# Designing a minibinder against a double-headed protease inhibitor: notes on single positions

The target is the double-headed protease inhibitor from the submandibular gland, possibly one domain of it.

Target sequence: MTCSGDQESRKGVFSQGRQIDCGEFRDPKVYCTRESNPHCGSDGQTYGNKCAFCKAMVKSGGKINLKHQGKC

Starting minibinder: SPPLNVSVPEAKDMVKGMQAYAKKVANDPKYGKDAKHFARKFIKHGDEFIKGAKDKDQANMDANNEADNFDDLKEIAAAEAS

Predicted starting complex, target first:
Amino acid sequence: MTCSGDQESRKGVFSQGRQIDCGEFRDPKVYCTRESNPHCGSDGQTYGNKCAFCKAMVKSGGKINLKHQGKC
Amino acid sequence: SPPLNVSVPEAKDMVKGMQAYAKKVANDPKYGKDAKHFARKFIKHGDEFIKGAKDKDQANMDANNEADNFDDLKEIAAAEAS
Repeated sequence: MTCSGDQESRKGVFSQGRQIDCGEFRDPKVYCTRESNPHCGSDGQTYGNKCAFCKAMVKSGGKINLKHQGKC
Repeated sequence: SPPLNVSVPEAKDMVKGMQAYAKKVANDPKYGKDAKHFARKFIKHGDEFIKGAKDKDQANMDANNEADNFDDLKEIAAAEAS
């Protein structure tokens, strides 16, 4: 049993907190404007902006993750 | 699933179809403030897309973005229908 006690790592680090902070874009009541800021999803799809990617990630239950920023 | 890959006119027609529903939500008193606000934004930004779309790849990405917004509108509207 290791003593790596870590009582402070309780932030929501599940799928949304890994490489990208989705912030307000997790809220389905937030409208996604058309900014050109492509994000490549692990599903092979290019999302036109962070908002669209984040909503897809949330709707997938974390099955879609960020592969990298930019077009696939 | 494969990315949306339609002509620019088809992408515009898709958004126009979604706007028809959004207009009903915006004008029907049975819906609440959140659904109406989202619907009005959808209509406004949809008009901007339809007016300006010309590159096929960008139009397909933008139309996908509007389809995702449309799904959210439907969920908000369903929660607020009385």

The structures and the direction of every binding change in these notes are computed, and no measurement has confirmed them.

## Trial 1: F38Y

The first working design is the starting minibinder itself. F38 sits on the binder's helix 2, where its ring lies against K29 and Y31, two residues in a loop of the target. The mutation keeps the ring and adds a hydroxyl group.

As for F38Y, the binder is predicted to end up binding worse. The working design stays as it was.

The model does not place Y38 reliably, so the contacts cannot explain the result. A plausible reading is that a polar group is unwelcome at a position where the phenylalanine is largely a greasy surface.

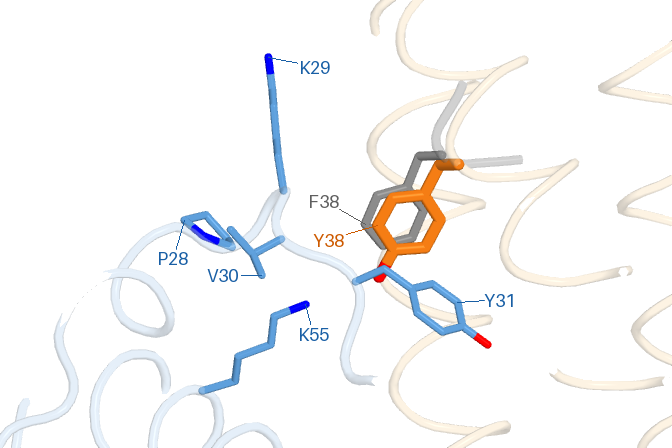
Close-up of F38Y, with the old side chain in gray, the new one in orange and target residues, including K29, Y31 and K55, in blue. Here and below, any dashes link polar atoms that lie close in one sampled model; only those that persist from model to model count as bonds in the text.

## Trial 2: I76Q

I76 is on helix 3 of the binder, near its C-terminal end. It rests against the target's K29, touching the lysine with a purely hydrophobic side chain. Glutamine is similar in reach but polar.

For the binder carrying I76Q, the association with the target is predicted to be disfavored relative to the running best. I76 is kept.

Q76 still touches K29 and even gains a hydrogen bond to the backbone of the target's P28. The lesson is that an extra hydrogen bond in a model does not guarantee a better prediction. Probably the polar side chain gives up hydrophobic contact that the new bond does not repay.

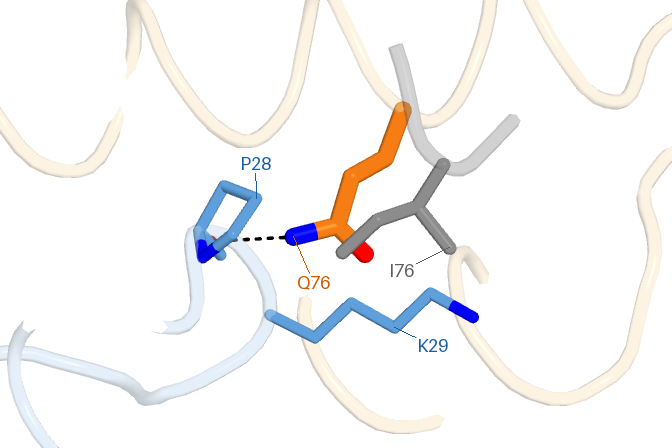
Close-up of I76Q, with the target's P28 and K29.

## Trial 3: D34Q

D34, on helix 2, also meets the target's K29, but through charge: the negative aspartate forms a salt bridge with the positive lysine as well as touching it. Glutamine is longer and carries no charge.

If we introduce D34Q, what we should see, according to the prediction, is looser binding. The working design keeps D34.

Q34 stays in contact with K29 and replaces the salt bridge with a hydrogen bond. The likely cost is the lost charge, since a neutral partner attracts a lysine less strongly than an acidic one.

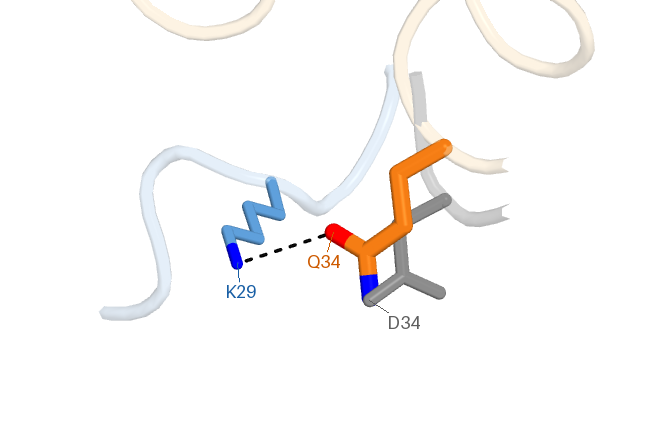
Close-up of D34Q, with the target's K29.

## Trial 4: E48M

E48 is on helix 2 at the margin of the interface, making only marginal contact with the target's R34. The mutation swaps a negative side chain for a hydrophobic one of similar length.

As for E48M, the binder is predicted to end up binding about as well as before. The mutation is not carried forward.

M48 has the same faint contact with R34 that E48 had. A position that does so little in either form probably has little to lose or gain.

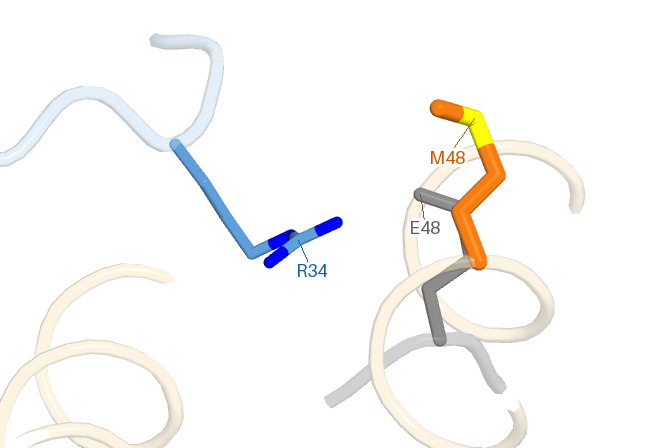
Close-up of E48M, with the target's R34.

## Trial 5: K41L/N69Q

Two mutations arrive together. K41, on helix 2, lies against the target's Y31. N69, on helix 3, is busier: it touches Y31 and C32, hydrogen-bonds to Y31, and hydrogen-bonds to the backbone of C32. The first mutation replaces a charged side chain with a hydrophobic one; the second lengthens an amide side chain by one carbon.

For the binder carrying K41L/N69Q, the association with the target is predicted to be favored over the running best. Both mutations enter the working design.

L41 still covers Y31. Q69 keeps its contacts with Y31 and C32 and its bond to the C32 backbone, but trades the hydrogen bond to Y31 for one to the target's K55. Elsewhere, the binder's M61 now touches T46, while N65 loses its hydrogen bond to the C32 backbone. The longer amide may help by reaching K55, but this trial alone cannot divide the credit between the two mutations.

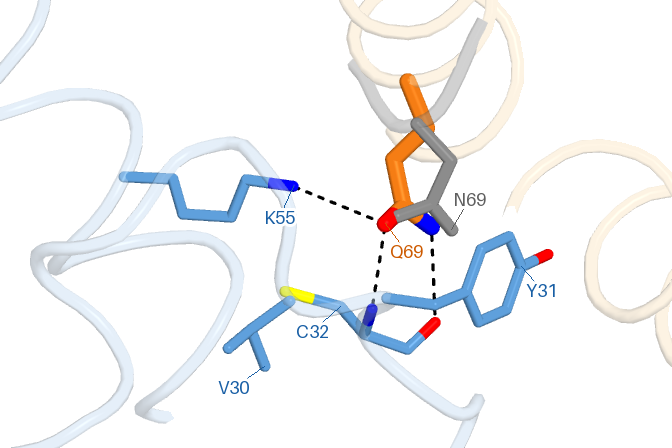
Close-up of N69Q, from the K41L/N69Q pair, with the target's V30, Y31, C32 and K55.

## Trial 6: F49E

F49, near the end of helix 2, sets its aromatic ring against the target's R34. Glutamate removes the ring and brings a negative charge close to a positive residue, which on paper could be attractive.

If we introduce F49E, what we should see is much looser binding, by the model's estimate. F49 remains.

E49 hardly reaches R34, and no salt bridge appears. The probable reason is that the broad contact of the ring is lost without an ionic contact to replace it. Opposite charges help only when the side chains actually meet.

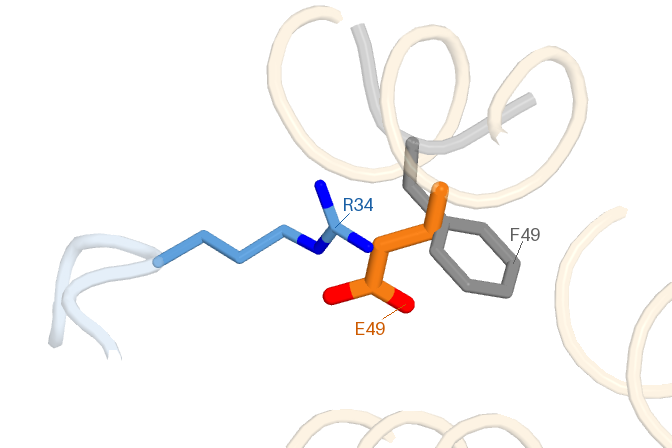
Close-up of F49E, with the target's R34.

## Trial 7: M61I

M61 is on helix 3 and touches T46, in a strand of the target. Isoleucine is also hydrophobic, but shorter and branched.

As for M61I, the binder is expected to end up binding better. I61 joins the working design.

The contact with T46 is the same before and after, so the contacts don't account for the gain. The compact, branched shape may simply suit this spot better.

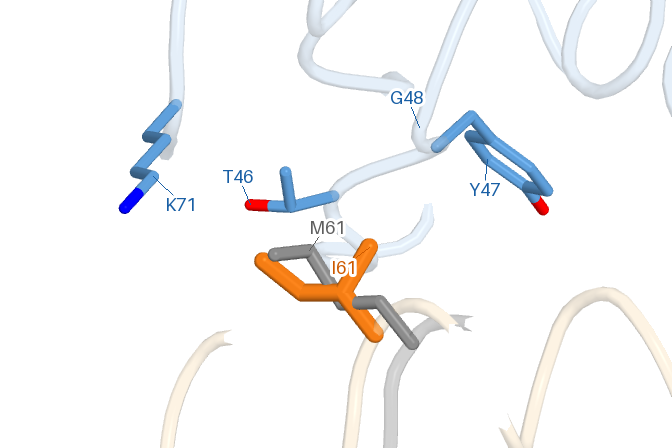
Close-up of M61I, with the target's T46, Y47, G48 and K71.

## Trial 8: F42M

F42 is on helix 2, one position along from L41, and it too lies against the target's Y31. Methionine gives up the aromatic ring for a slimmer, flexible chain that is still hydrophobic.

For the binder carrying F42M, the association with the target is predicted to be favored over the running best. M42 is carried forward.

M42 holds the same contact with Y31, so again the contact pattern offers no explanation. What we can say is that hydrophobic character is retained and that a ring does not seem to be required here.

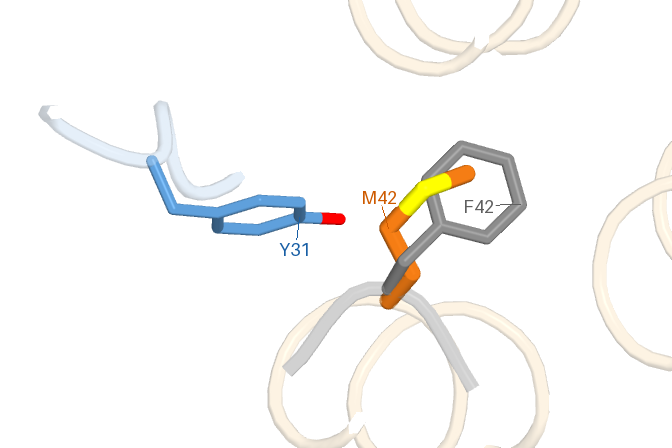
Close-up of F42M, with the target's Y31.

## Trial 9: F38Y

The mutation from the first trial returns, now in a working design that carries K41L, N69Q, M61I and F42M. F38 still lies against K29 and Y31.

If we introduce F38Y here, what we should see is much looser binding, again as a prediction. F38 stays.

This time the model does place Y38. It keeps both contacts and adds a hydrogen bond to the target's K55, while D62 of the binder loses its packing against R34. The new bond evidently does not compensate. The result fits the earlier suspicion that the added polar group is poorly tolerated at this position.

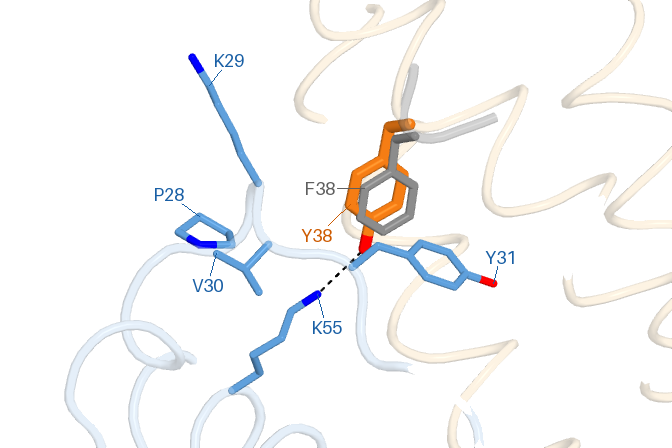
Close-up of F38Y in the later working design, with the target's P28, K29, V30, Y31 and K55.

## Trial 10: E66I

E66, on helix 3, hydrogen-bonds to the target's Y31. Isoleucine cannot form such a bond through its side chain.

As for E66I, the binder is predicted to end up binding worse. The working design keeps E66.

I66 has no lasting contact with the target. The neighborhood rearranges: H45 picks up a hydrogen bond to Y31, and both H45 and E48 come to rest against R34, but D62 loses its packing on R34 and Q69 loses its hydrogen bond to K55. Most likely the loss of a polar partner for Y31 matters, although the wider shifts may contribute.

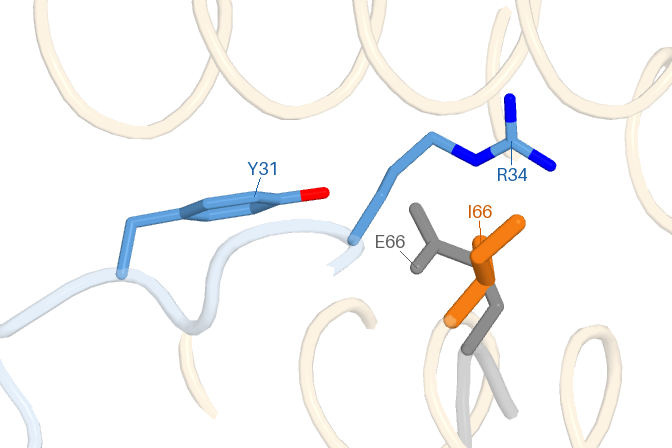
Close-up of E66I, with the target's Y31 and R34.

## Trial 11: Q69N

This mutation restores the original asparagine at position 69 and leaves L41 in place. Q69 touches Y31 and C32, and hydrogen-bonds to the C32 backbone and to K55.

For the binder carrying Q69N, the association with the target is predicted to be strongly disfavored relative to the running best. Q69 is retained.

N69 keeps everything except the bond to K55. Nearby, N65 gains a hydrogen bond to the T33 backbone and E66 touches Y31, while H45 lets go of T33. The likely reason is length: the shorter amide no longer reaches K55. This also tells us that glutamine matters in its own right in the current design, whatever K41L contributed.

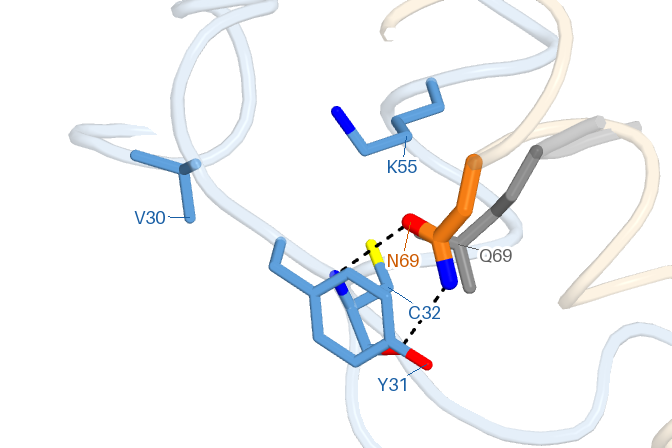
Close-up of Q69N, with the target's V30, Y31, C32 and K55.

## Trial 12: N65Q

N65, on helix 3, rests against A52, in a helix of the target. The mutation again lengthens an amide by one carbon.

If we introduce N65Q, what we should see is tighter binding, as far as the prediction goes. Q65 enters the working design.

Q65 keeps the A52 contact and hydrogen-bonds to the backbone of C32 and T33. H45 loses its contact with T33. The extra length probably lets the amide serve the target's loop while still covering A52.

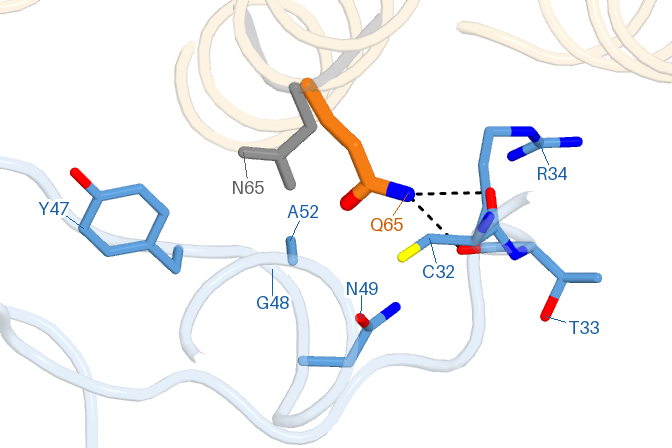
Close-up of N65Q, with the target's C32, T33, R34, Y47, G48, N49 and A52.

## Trial 13: D71E

D71, on helix 3, just grazes the target's K59. Glutamate has the same charge and one more carbon.

As for D71E, the binder is predicted to end up binding about as well as before. D71 is kept.

E71 makes no lasting contact, and the binder's P3 loses its touch on Q45. With the charge unchanged and so little contact to begin with, a small effect is unsurprising.

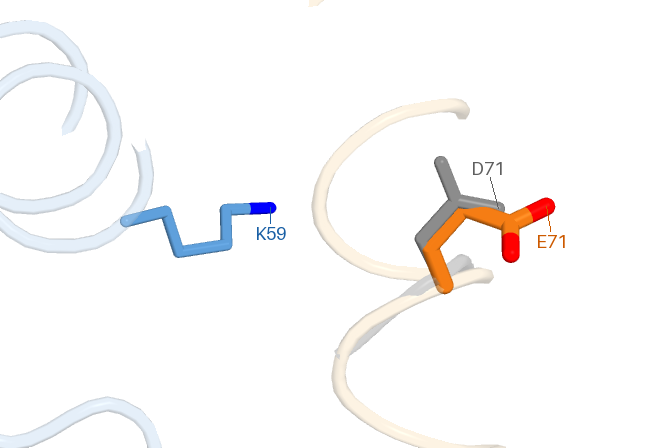
Close-up of D71E, with the target's K59.

## Trial 14: Q69Y

Position 69 is tested with an aromatic side chain. Q69 still touches Y31 and C32, with hydrogen bonds to the C32 backbone and K55.

For the binder carrying Q69Y, the association with the target is predicted to be strongly disfavored relative to the running best. Q69 stays.

Y69 keeps contact with Y31 and C32 but makes neither hydrogen bond. H45 now touches R34 and N64 touches Q45, while F49 and D62 lose their packing on R34 and Q65 loses its bond to the C32 backbone. The bulky ring probably cannot replace the amide's polar contacts, and it seems to disturb its neighbors.

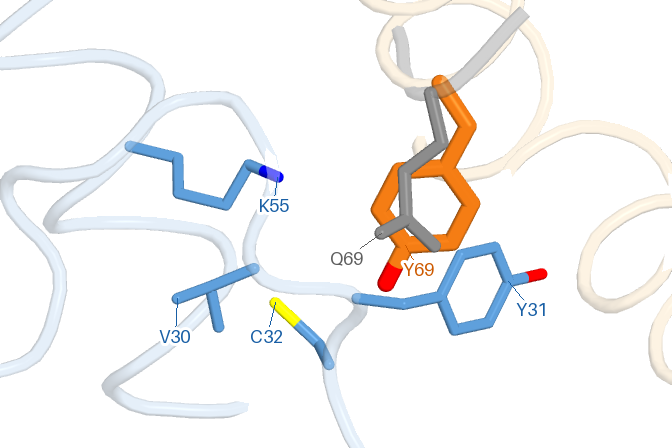
Close-up of Q69Y, with the target's V30, Y31, C32 and K55.

## Trial 15: Q69F

The same position receives a ring without the hydroxyl. The contacts at stake are again those of Q69 with Y31, C32 and K55.

If we introduce Q69F, what we should see, on the model's account, is much looser binding. The working design does not change.

F69 touches Y31, C32 and K55, yet both hydrogen bonds are gone. N64 gains a hydrogen bond to Q45, but P3 loses Q45, D62 loses its packing on R34, and Q65 loses the C32 backbone. Contact with the right residues is apparently not enough when the polar groups go unserved.

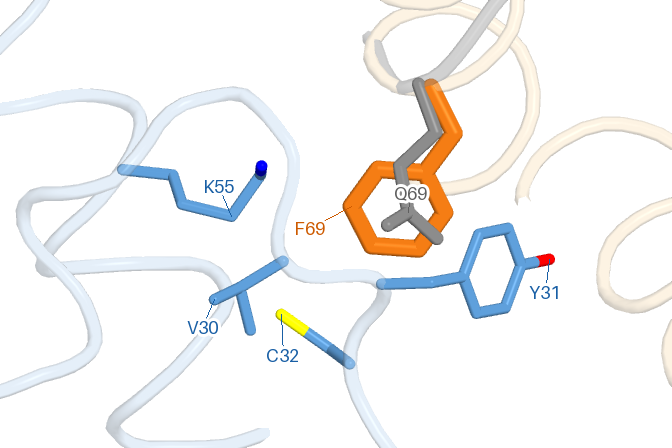
Close-up of Q69F, with the target's V30, Y31, C32 and K55.

## Trial 16: I61V

I61 touches the target's T46. Valine is also branched and hydrophobic, but one carbon smaller.

As for I61V, the binder is predicted to end up binding about as well as before. I61 is kept.

V61 maintains the T46 contact, though P3 loses Q45. The two side chains are so alike that a similar result is reasonable.

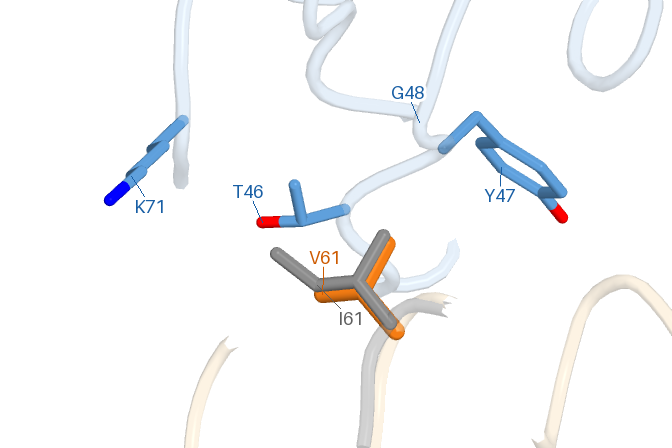
Close-up of I61V, with the target's T46, Y47, G48 and K71.

## Trial 17: D68P

D68, on helix 3, meets the target through its backbone, which hydrogen-bonds to K59. Proline changes the backbone itself as well as the side chain.

For the binder carrying D68P, the association with the target is predicted to be strongly disfavored relative to the running best. D68 remains.

The model does not settle on a reliable placement for P68. Proline fits poorly within a helix, so the likely damage is to helix 3, which carries many of the contacts.

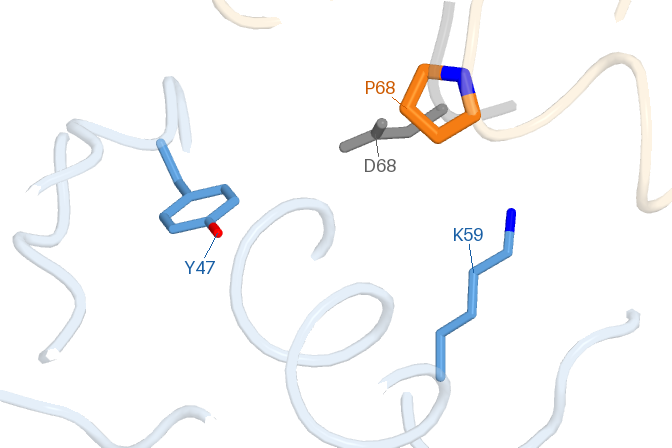
Close-up of D68P, with the target's Y47 and K59.

## The final design

The best design carries K41L, F42M, M61I, N65Q and N69Q, and is predicted to bind far better than the starting minibinder.

Final sequence: SPPLNVSVPEAKDMVKGMQAYAKKVANDPKYGKDAKHFARLMIKHGDEFIKGAKDKDQANIDANQEADQFDDLKEIAAAEAS

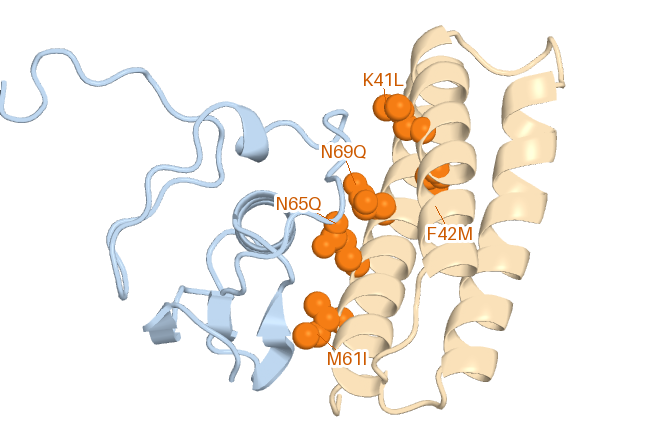
The whole final complex, with the target in pale blue, the binder in pale orange and the side chains that differ from the start as orange spheres.

## What this target wants from a binder

The predictions favor a two-helix surface that combines hydrophobic cover with well-placed polar groups. On helix 2, the target's K29 and Y31 want F38 without a hydroxyl, and Y31 also accepts hydrophobic side chains at 41 and 42. Methionine is favored over phenylalanine at 42; leucine at 41 was only tried alongside N69Q, so its own value is unproven. R34 wants the ring of F49, and K29 wants the acid of D34 and the hydrophobic I76.

On helix 3, glutamine is the favored side chain at 69, ahead of asparagine, tyrosine and phenylalanine, and at 65 it is favored over asparagine. E66 should stay polar for Y31, and a compact, branched hydrophobic suits position 61 beside T46. D62 and D72 form salt bridges with R34 and with K55 and K59; they were never varied, but acids make sense against such a positive surface.

What to avoid, on these predictions, is removing charge opposite K29, placing rings at 69, putting glutamate in place of F49, or breaking helix 3 with proline. Positions 48 and 71, at the margin, appear to matter little for the changes tried. Above all, a new hydrogen bond should be weighed against what it displaces.